# Nanobody substitutions against a VapC family toxin

The target was a VapC family toxin from a type II toxin-antitoxin system of Gammaproteobacteria.

Target sequence: MSGRIVADTSVFLAVALAEPERDWIVEVTADCTVLAPEVLPFEIGNALSAMVRRNRLTGDEALGVLECVRQIPVHLVPVDIDKALSLATEFNIYAYDAYFLQSAWRFSCPLLTLDKGMRRIADHLGVRMIRR

Starting nanobody, numbered sequentially: QVQLQESGGGLVQPGGSLRLSCAASGSSFRITYTGWYRQAPGKQREQVATILGKIDIKYADSVKGRFTISRDNAKNTVYLQMNSLKPEDTAVYYCNARARSPNGEVYTSWGQGTQVTVSS

Backbone model:
């Protein structure tokens, strides 16, 4: 796969936490420019803090994972909040999901996600996806 | 399944205008995505103008400022206003729509196409 893709929070966490999907993600993105909406770092922070609250990580481990995420190449792109919010309210999805979906659609590139809910929404909206 | 019928194509001189219509009909459906594509002889079909949801519109770079997509929900019709036409706009124009049936099935329908020819 060459060209541009949009990756969501699940992809970055899977790489940084060395989840089973990591090797596949690295392989399919090897020749790609990876994009994400500029909210991505805040979504990563939210996800890591939730893991600490559930006792899956200590605070020090969460900071270590955040540093790993920083080493993953990504181009952060501006969010068109009006269009994303319109999409979110029309299709009853969270705005944060809409930022990623709208970005993939806007830049005419596929979405990479490990989240089954996100894949269902992308299929409904006609946003292309990278499939395993 | 939604059925789409294009109309409004024809022969026009460079600099002229045309308005294409795409009428949607069929059983109960909800459209999430609709738009116009074109295919010139020997070339691949390309996106011209699309609408995702209510307000998210995307144009091909080659038509920005000259073409306008719009729709009339009361008539279930999508329009493409084409101004300042050029010979390179010559193509068969197709509309499509991505829709959800009442039973939850998601699908994409295409029209049959309408010819636009721009020449002296």
């Amino acid at each position: 796969m060459s060209g541009r893709i949009v990756a969501d929070t699940s992809v970055f966490l899977a790489v940084a936490l060395a989840e089973p999907e990591r090797d596949w993600i690295v392989e399919v993105t090897a020749d790609c420019t990876v994009l994400a909406p500029e909210v991505l770092p805040f979504e990563i922070g939210n996800a890591l803090s939730a893991m600490v609250r559930r006792n899956r990580l200590t605070g020090d481990e969460a900071l270590g994972v955040l540093e790993c995420v920083r080493q993953i190449p990504v181009h952060l792109v501006p969010v068109d909040i009006d269009k994303a919010l319109s999409l979110a309210t029309e299709f009853n999805i969270y705005a944060y999901d809409a930022y990623f979906l709208q970005s993939a659609w806007r830049f005419s590139c596929p979405l990479l996600t490990l989240d089954k809910g996100m894949r269902r929404i992308a299929d409904h909206l006609g946003v292309r996806m990278i499939r395993r | 399944q939604v059925q789409l019928q294009e109309s409004g194509g024809g022969l026009v001189q460079p600099g002229g205008s045309l308005r294409l219509s795409c009428a949607a009909s069929g059983s109960s459906f909800r459209i999430t995505y609709t738009g116009w594509y074109r295919q010139a002889p020997g070339k691949q079909r390309e996106q011209v103008a699309t609408i995702l949801g209510k307000i998210d519109i995307k144009y091909a770079d080659s038509v920005k400022g000259r073409f306008t997509i719009s729709r009339d929900n009361a008539k279930n019709t999508v329009y493409l206003q084409m101004n300042s036409l050029k010979p390179e706009d010559t193509a068969v124009y197709y509309c499509n729509a991505r829709a959800r049936s009442p039973n939850g099935e998601v699908y994409t329908s295409w029209g049959q196409g309408t010819q636009v020819t721009v020449s002296s």

All structures and binding changes described here were computed, and none was measured in the laboratory.

## CDR2 and the flanking loops

Round 1 introduced G53->R/I55->G/V106->T into the starting nanobody, and the modelled interface deteriorated sharply. In CDR2, G53 had grazed target E90 and F91, and I55 had rested against target K83 and S86. In CDR3, V106 had lain on target H124. The variant had no reliable pose, so the cause was unclear. The starting design remained the template, meaning the best design so far.

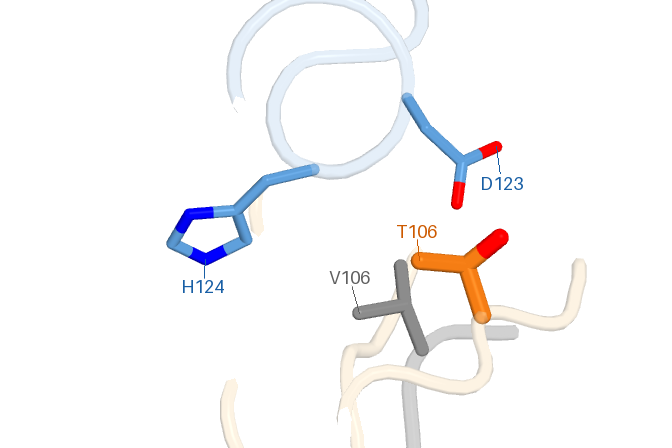
V106->T near target D123 and H124, overlaid on the template's pose, with the old side chain gray, the new one orange and target residues blue. Only one of the repeated predictions is pictured each time, with dashes for its possible hydrogen bonds; a bond that most other predictions lack is treated as absent in the text.

In round 2, I55->G/T108->N gave what was expected to be a much weaker binder. Glycine removed the side chain that had met target K83 and S86, while binder T108 had made no lasting contact. Lost packing or a looser CDR2 may have mattered in this setting, but no dependable pose emerged to show it.

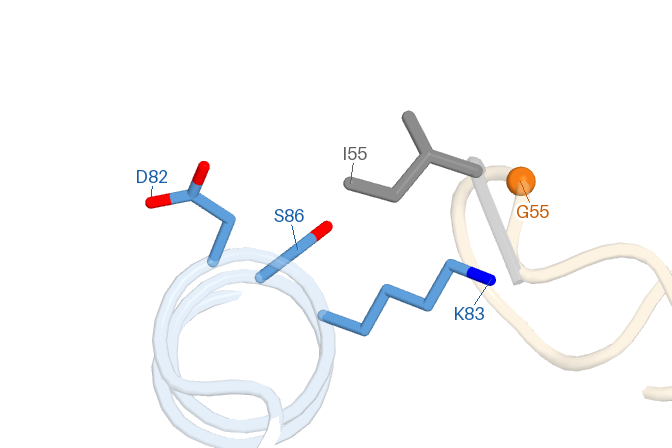
I55->G near target D82, K83 and S86, overlaid on the template's pose.

Round 3 tested T32->W/G53->H/K58->S, and the modelled interface again deteriorated greatly. T32, in CDR1, had touched target F91 and H124 and hydrogen-bonded to the latter's backbone. K58, in CDR2, had lain along target W105 and bonded to its backbone and to target S108. Tryptophan and histidine added bulk near target F91, and serine lacked lysine's reach. The variant could not be placed with confidence.

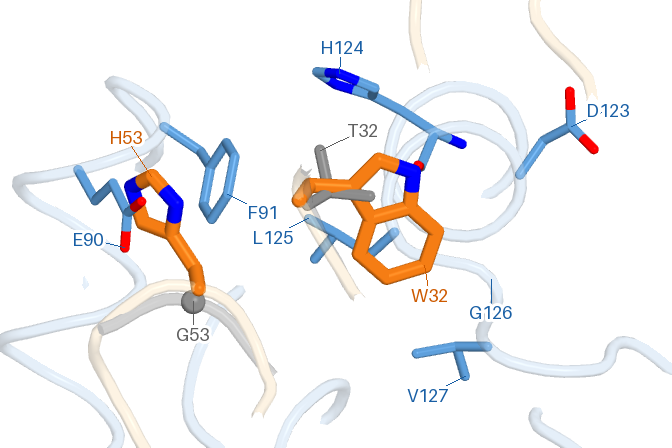
T32->W/G53->H near target E90, F91, H124 and L125, overlaid on the template's pose.

With G53->D/D56->E, round 4 produced a far weaker predicted binder. D56 had nestled against target K83 and W105, forming a salt bridge with K83 and a hydrogen bond with target Q102. Glutamate kept the charge but lengthened the side chain, while D53 brought an acid near target E90. Poor fit and repulsion were both plausible, though the pose was too uncertain to confirm either.

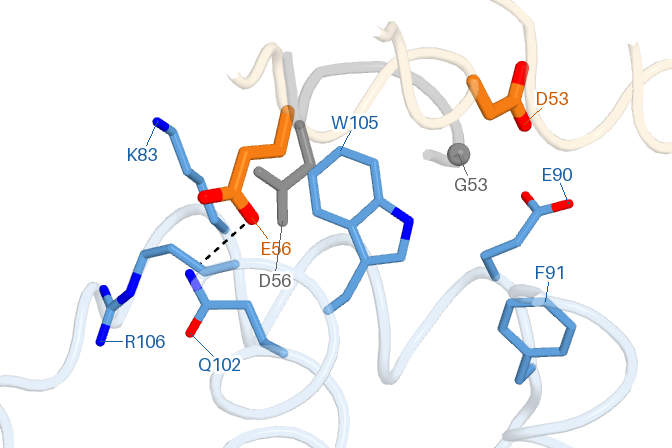
G53->D/D56->E with target K83, E90, F91, Q102, W105 and R106.

Round 5 combined G53->R/G104->D, and the modelled interface improved. Where glycine had hardly reached the target, R53 lay against target E90 and formed a salt bridge. D104, at a previously unengaged CDR3 position, paired with target R120. Binder T50 gained contact with target W105, and I55 with target L87 and E90, while T32 lost its hydrogen bond and its packing on target F91 and H124.

Charge complementarity probably helped, although the two substitutions could not be credited separately. R53 had also appeared in round 1, so its value apparently depended on its companions. This variant became the template.

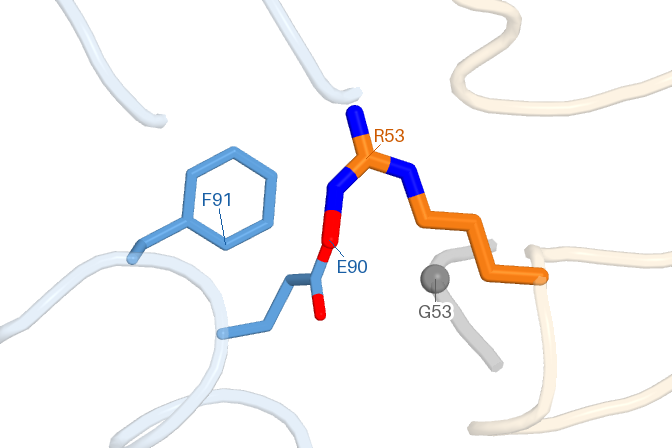
G53->R with target E90 and F91.

## The surface around target W105, H124 and L125

Round 6 made I55->M/D56->W/I57->V in CDR2, and the modelled interface deteriorated severely. I55 had covered target S86, L87 and E90, while I57 had only brushed target W105. The most drastic change was at position 56, where a large neutral ring replaced the acid paired with target K83. That made it a reasonable suspect, but there was no trustworthy pose to check.

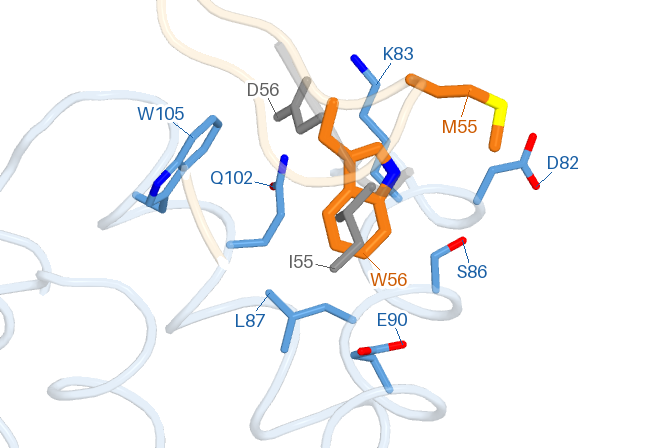
I55->M/D56->W near target K83, S86, L87, E90, Q102 and W105, overlaid on the template's pose.

The round 7 variant, T32->G/L52->A/V106->N, was expected to bind much more weakly. T32 had by then only skimmed the target, but L52, in CDR2, had sat against target W105 and L125, and V106 against target H124. Alanine offered less nonpolar surface, and asparagine lacked valine's compact branched shape. Reduced packing may explain why no convincing complex emerged.

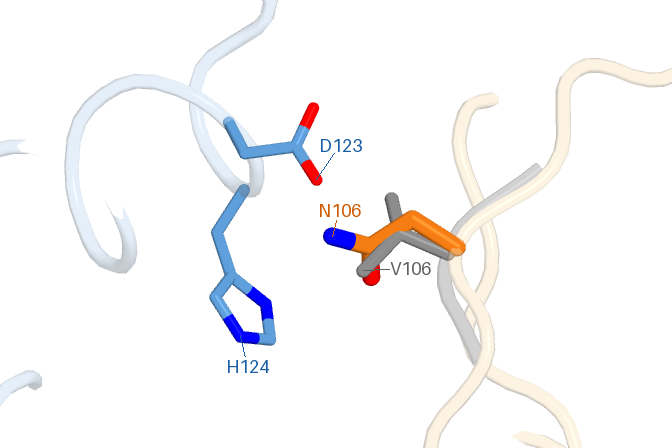
V106->N near target D123 and H124, overlaid on the template's pose.

Round 8 changed only L52->F, and the modelled interface deteriorated drastically. Leucine had fitted against target W105 and L125, whereas the phenylalanine variant found no reliable placement. Since both side chains are hydrophobic, this spot probably selected for size and shape, leaving too little room for a rigid ring.

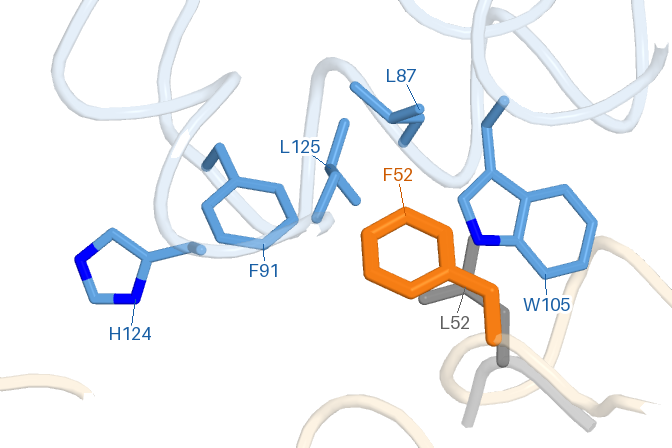
L52->F near target L87, F91, W105, H124 and L125, overlaid on the template's pose.

In round 9, R53->Y/V106->Y yielded a much weaker predicted binder. Tyrosine could not reproduce the salt bridge between R53 and target E90, and at binder position 106 it put a large ring where valine had met target H124. With the pose unresolved, lost charge and crowding could not be told apart.

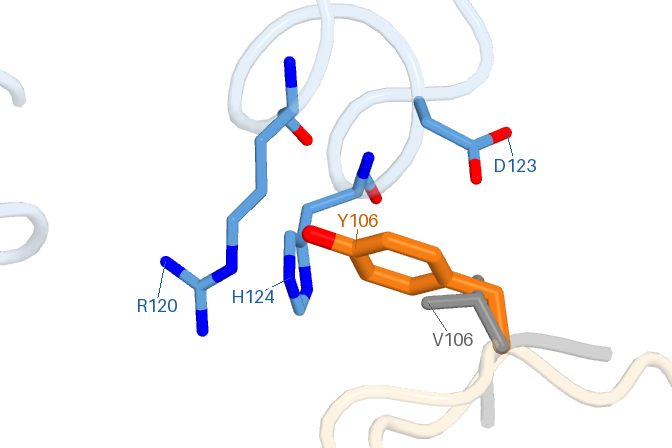
V106->Y near target R120, D123 and H124, overlaid on the template's pose.

Round 10 paired L52->I/D56->W, and the modelled interface suffered a large deterioration. Isoleucine moved the branch point of the side chain facing target W105 and L125. Tryptophan again removed the acid that had engaged target K83 and Q102. No confident pose resulted, and isoleucine could not be judged on its own.

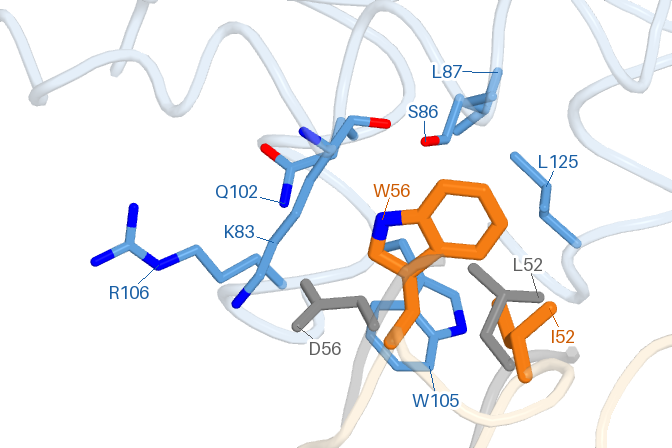
L52->I/D56->W near target K83, L87, Q102, W105 and L125, overlaid on the template's pose.

Round 11 made the single CDR1 substitution Y33->V, giving a design expected to be a stronger binder. Valine kept the contact that tyrosine had made with target L125. Binder I55 gained contact with target K83 and left target E90, while T50 parted from target W105. The contacts did not clearly explain the gain, though a smaller side chain may have let the surfaces settle together more easily. V33 was carried into the new template.

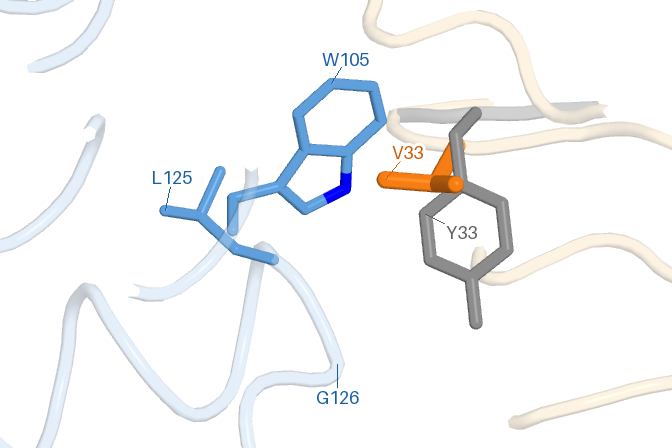
Y33->V with target W105, L125 and G126.

## Target residues K83 to F91 and the facing loops

After T32->H/I55->G in round 12, the modelled interface deteriorated markedly. In the template, T32 had touched target L125, and I55 had spanned target K83, S86 and L87. The pair added bulk in CDR1 and removed it from CDR2, and the uncertain pose left their separate effects unknown.

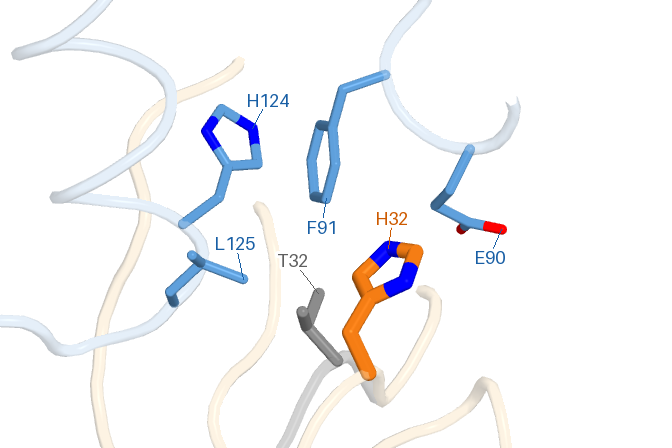
T32->H near target E90, F91, H124 and L125, overlaid on the template's pose.

Round 13 tried I55->N/K58->E, and the product was predicted to be a far weaker binder. Asparagine placed a polar group where isoleucine had met target L87 and its neighbours. Glutamate could not donate lysine's hydrogen bonds to the target W105 backbone and S108. That loss was a plausible cause, although the variant had no dependable pose.

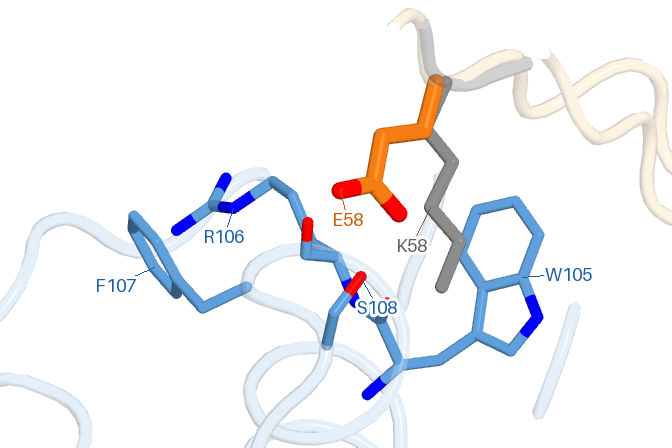
K58->E near target W105, R106, F107 and S108, overlaid on the template's pose.

Round 14 applied T32->H/I55->G/I57->E, and the modelled interface deteriorated steeply. Binder I57 had made only glancing contact with target W105. An acid there did not rescue the round 12 pair, and the complex again could not be modelled with confidence.

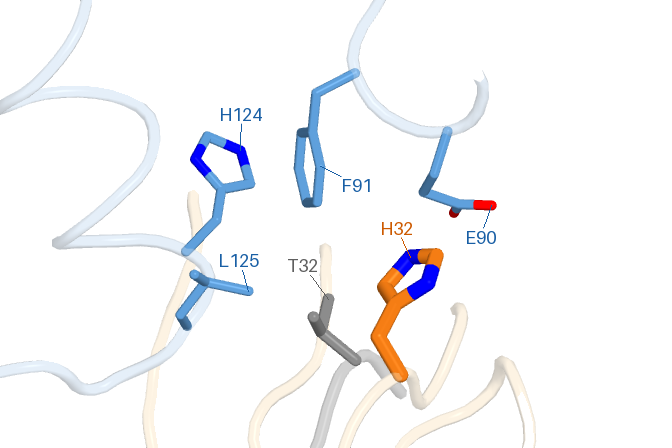
T32->H near target E90, F91, H124 and L125, overlaid on the template's pose.

In round 15, K54->T/I55->G/V106->T improved the modelled interface. K54 had held no steady contact in the template, whereas T54 settled against target S86 and E90. G55 gave up isoleucine's packing and merely grazed target K83. Binder T106, similar in shape to valine, stayed on target H124 and added hydrogen bonds to it and to target D123.

Elsewhere, binder T32 regained its bond to the target H124 backbone, and R100 met target F91. D56 exchanged its polar links to target K83 and Q102 for a salt bridge with target R106. R53 lost its packing on target E90 but kept the salt bridge.

Every earlier variant with G55 had fared poorly, including one with T106. T54 may have compensated by taking over contact with the target helix, though it was never tested alone. All three substitutions entered the template.

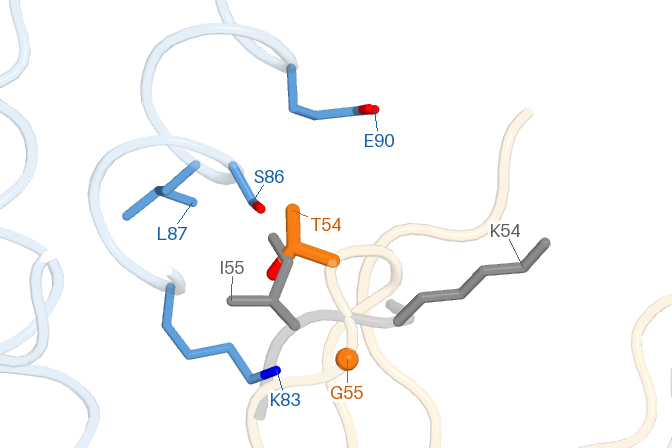
K54->T/I55->G with target K83, S86, L87 and E90.

## CDR1 between target E90 and H124

Round 16 tested T32->H alone, and the variant was expected to be a much weaker binder. Histidine hydrogen-bonded to target E90 in place of threonine's bond to the target H124 backbone. Binder L52 lost target L125, and R100 lost target F91. D56 switched from target R106 back to K83, and R98 gained contact with target H124. Round 5 had tolerated losing the backbone bond, so the ring's disturbance of nearby packing seemed the likelier problem.

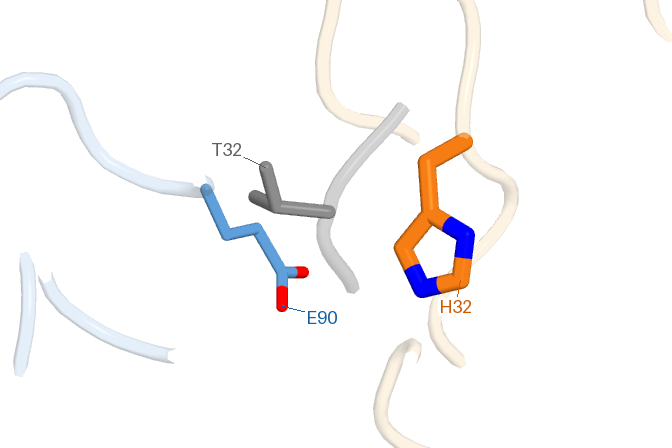
T32->H with target E90, with the template overlaid on the variant's pose.

Round 17 introduced T32->H/I57->E/S101->T, and the modelled interface deteriorated heavily. H32 again traded the backbone bond for one to target E90, and it also pressed against target E90, F91 and H124. E57 barely reached target W105, like the isoleucine before it, and CDR3 position 101 remained unengaged. Binder R100 again lost target F91, suggesting that histidine made its contacts at a neighbour's expense. The template was retained.

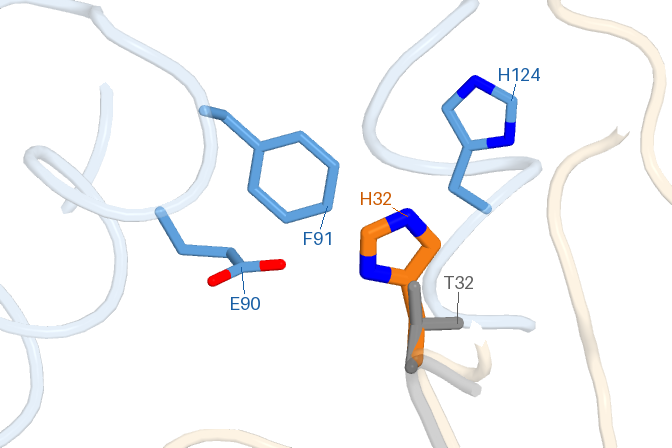
T32->H with target E90, F91 and H124.

## What the target wants from a binder

The best design overall came from round 15 and carried Y33->V/G53->R/K54->T/I55->G/G104->D/V106->T. Its interface was modelled with confidence, and it was expected to be a far stronger binder than the starting nanobody.

Final sequence: QVQLQESGGGLVQPGGSLRLSCAASGSSFRITVTGWYRQAPGKQREQVATILRTGDIKYADSVKGRFTISRDNAKNTVYLQMNSLKPEDTAVYYCNARARSPNDETYTSWGQGTQVTVSS

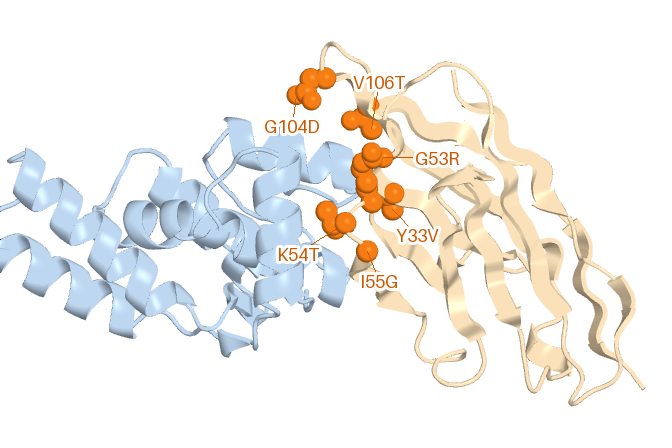
The final complex, with the target pale blue, the binder pale orange and side chains that differ from the start as orange spheres.

The predictions favored modestly sized hydrophobic side chains at the target's nonpolar patch: binder L52 against target W105 and L125, and V33 against target L125. Complementary charges surrounded this patch. Binder R30, R53 and R100 paired with target E90, R98 with target D123, D104 with target R120, and D56 with target R106. Binder K58 supplied hydrogen bonds to the target W105 backbone and S108.

Threonine suited the spots that called for a compact side chain, with binder T32 and T106 bonding to target H124 and T54 resting on target S86 and E90. Glycine at binder position 55 was favored only in the variant that also had T54.

The clearest things to avoid were phenylalanine at binder position 52 and histidine at 32, each strongly disfavored on its own. Variants that replaced D56 or K58, or put tyrosine or asparagine at binder position 106, also fared badly in the predictions, though always alongside other substitutions.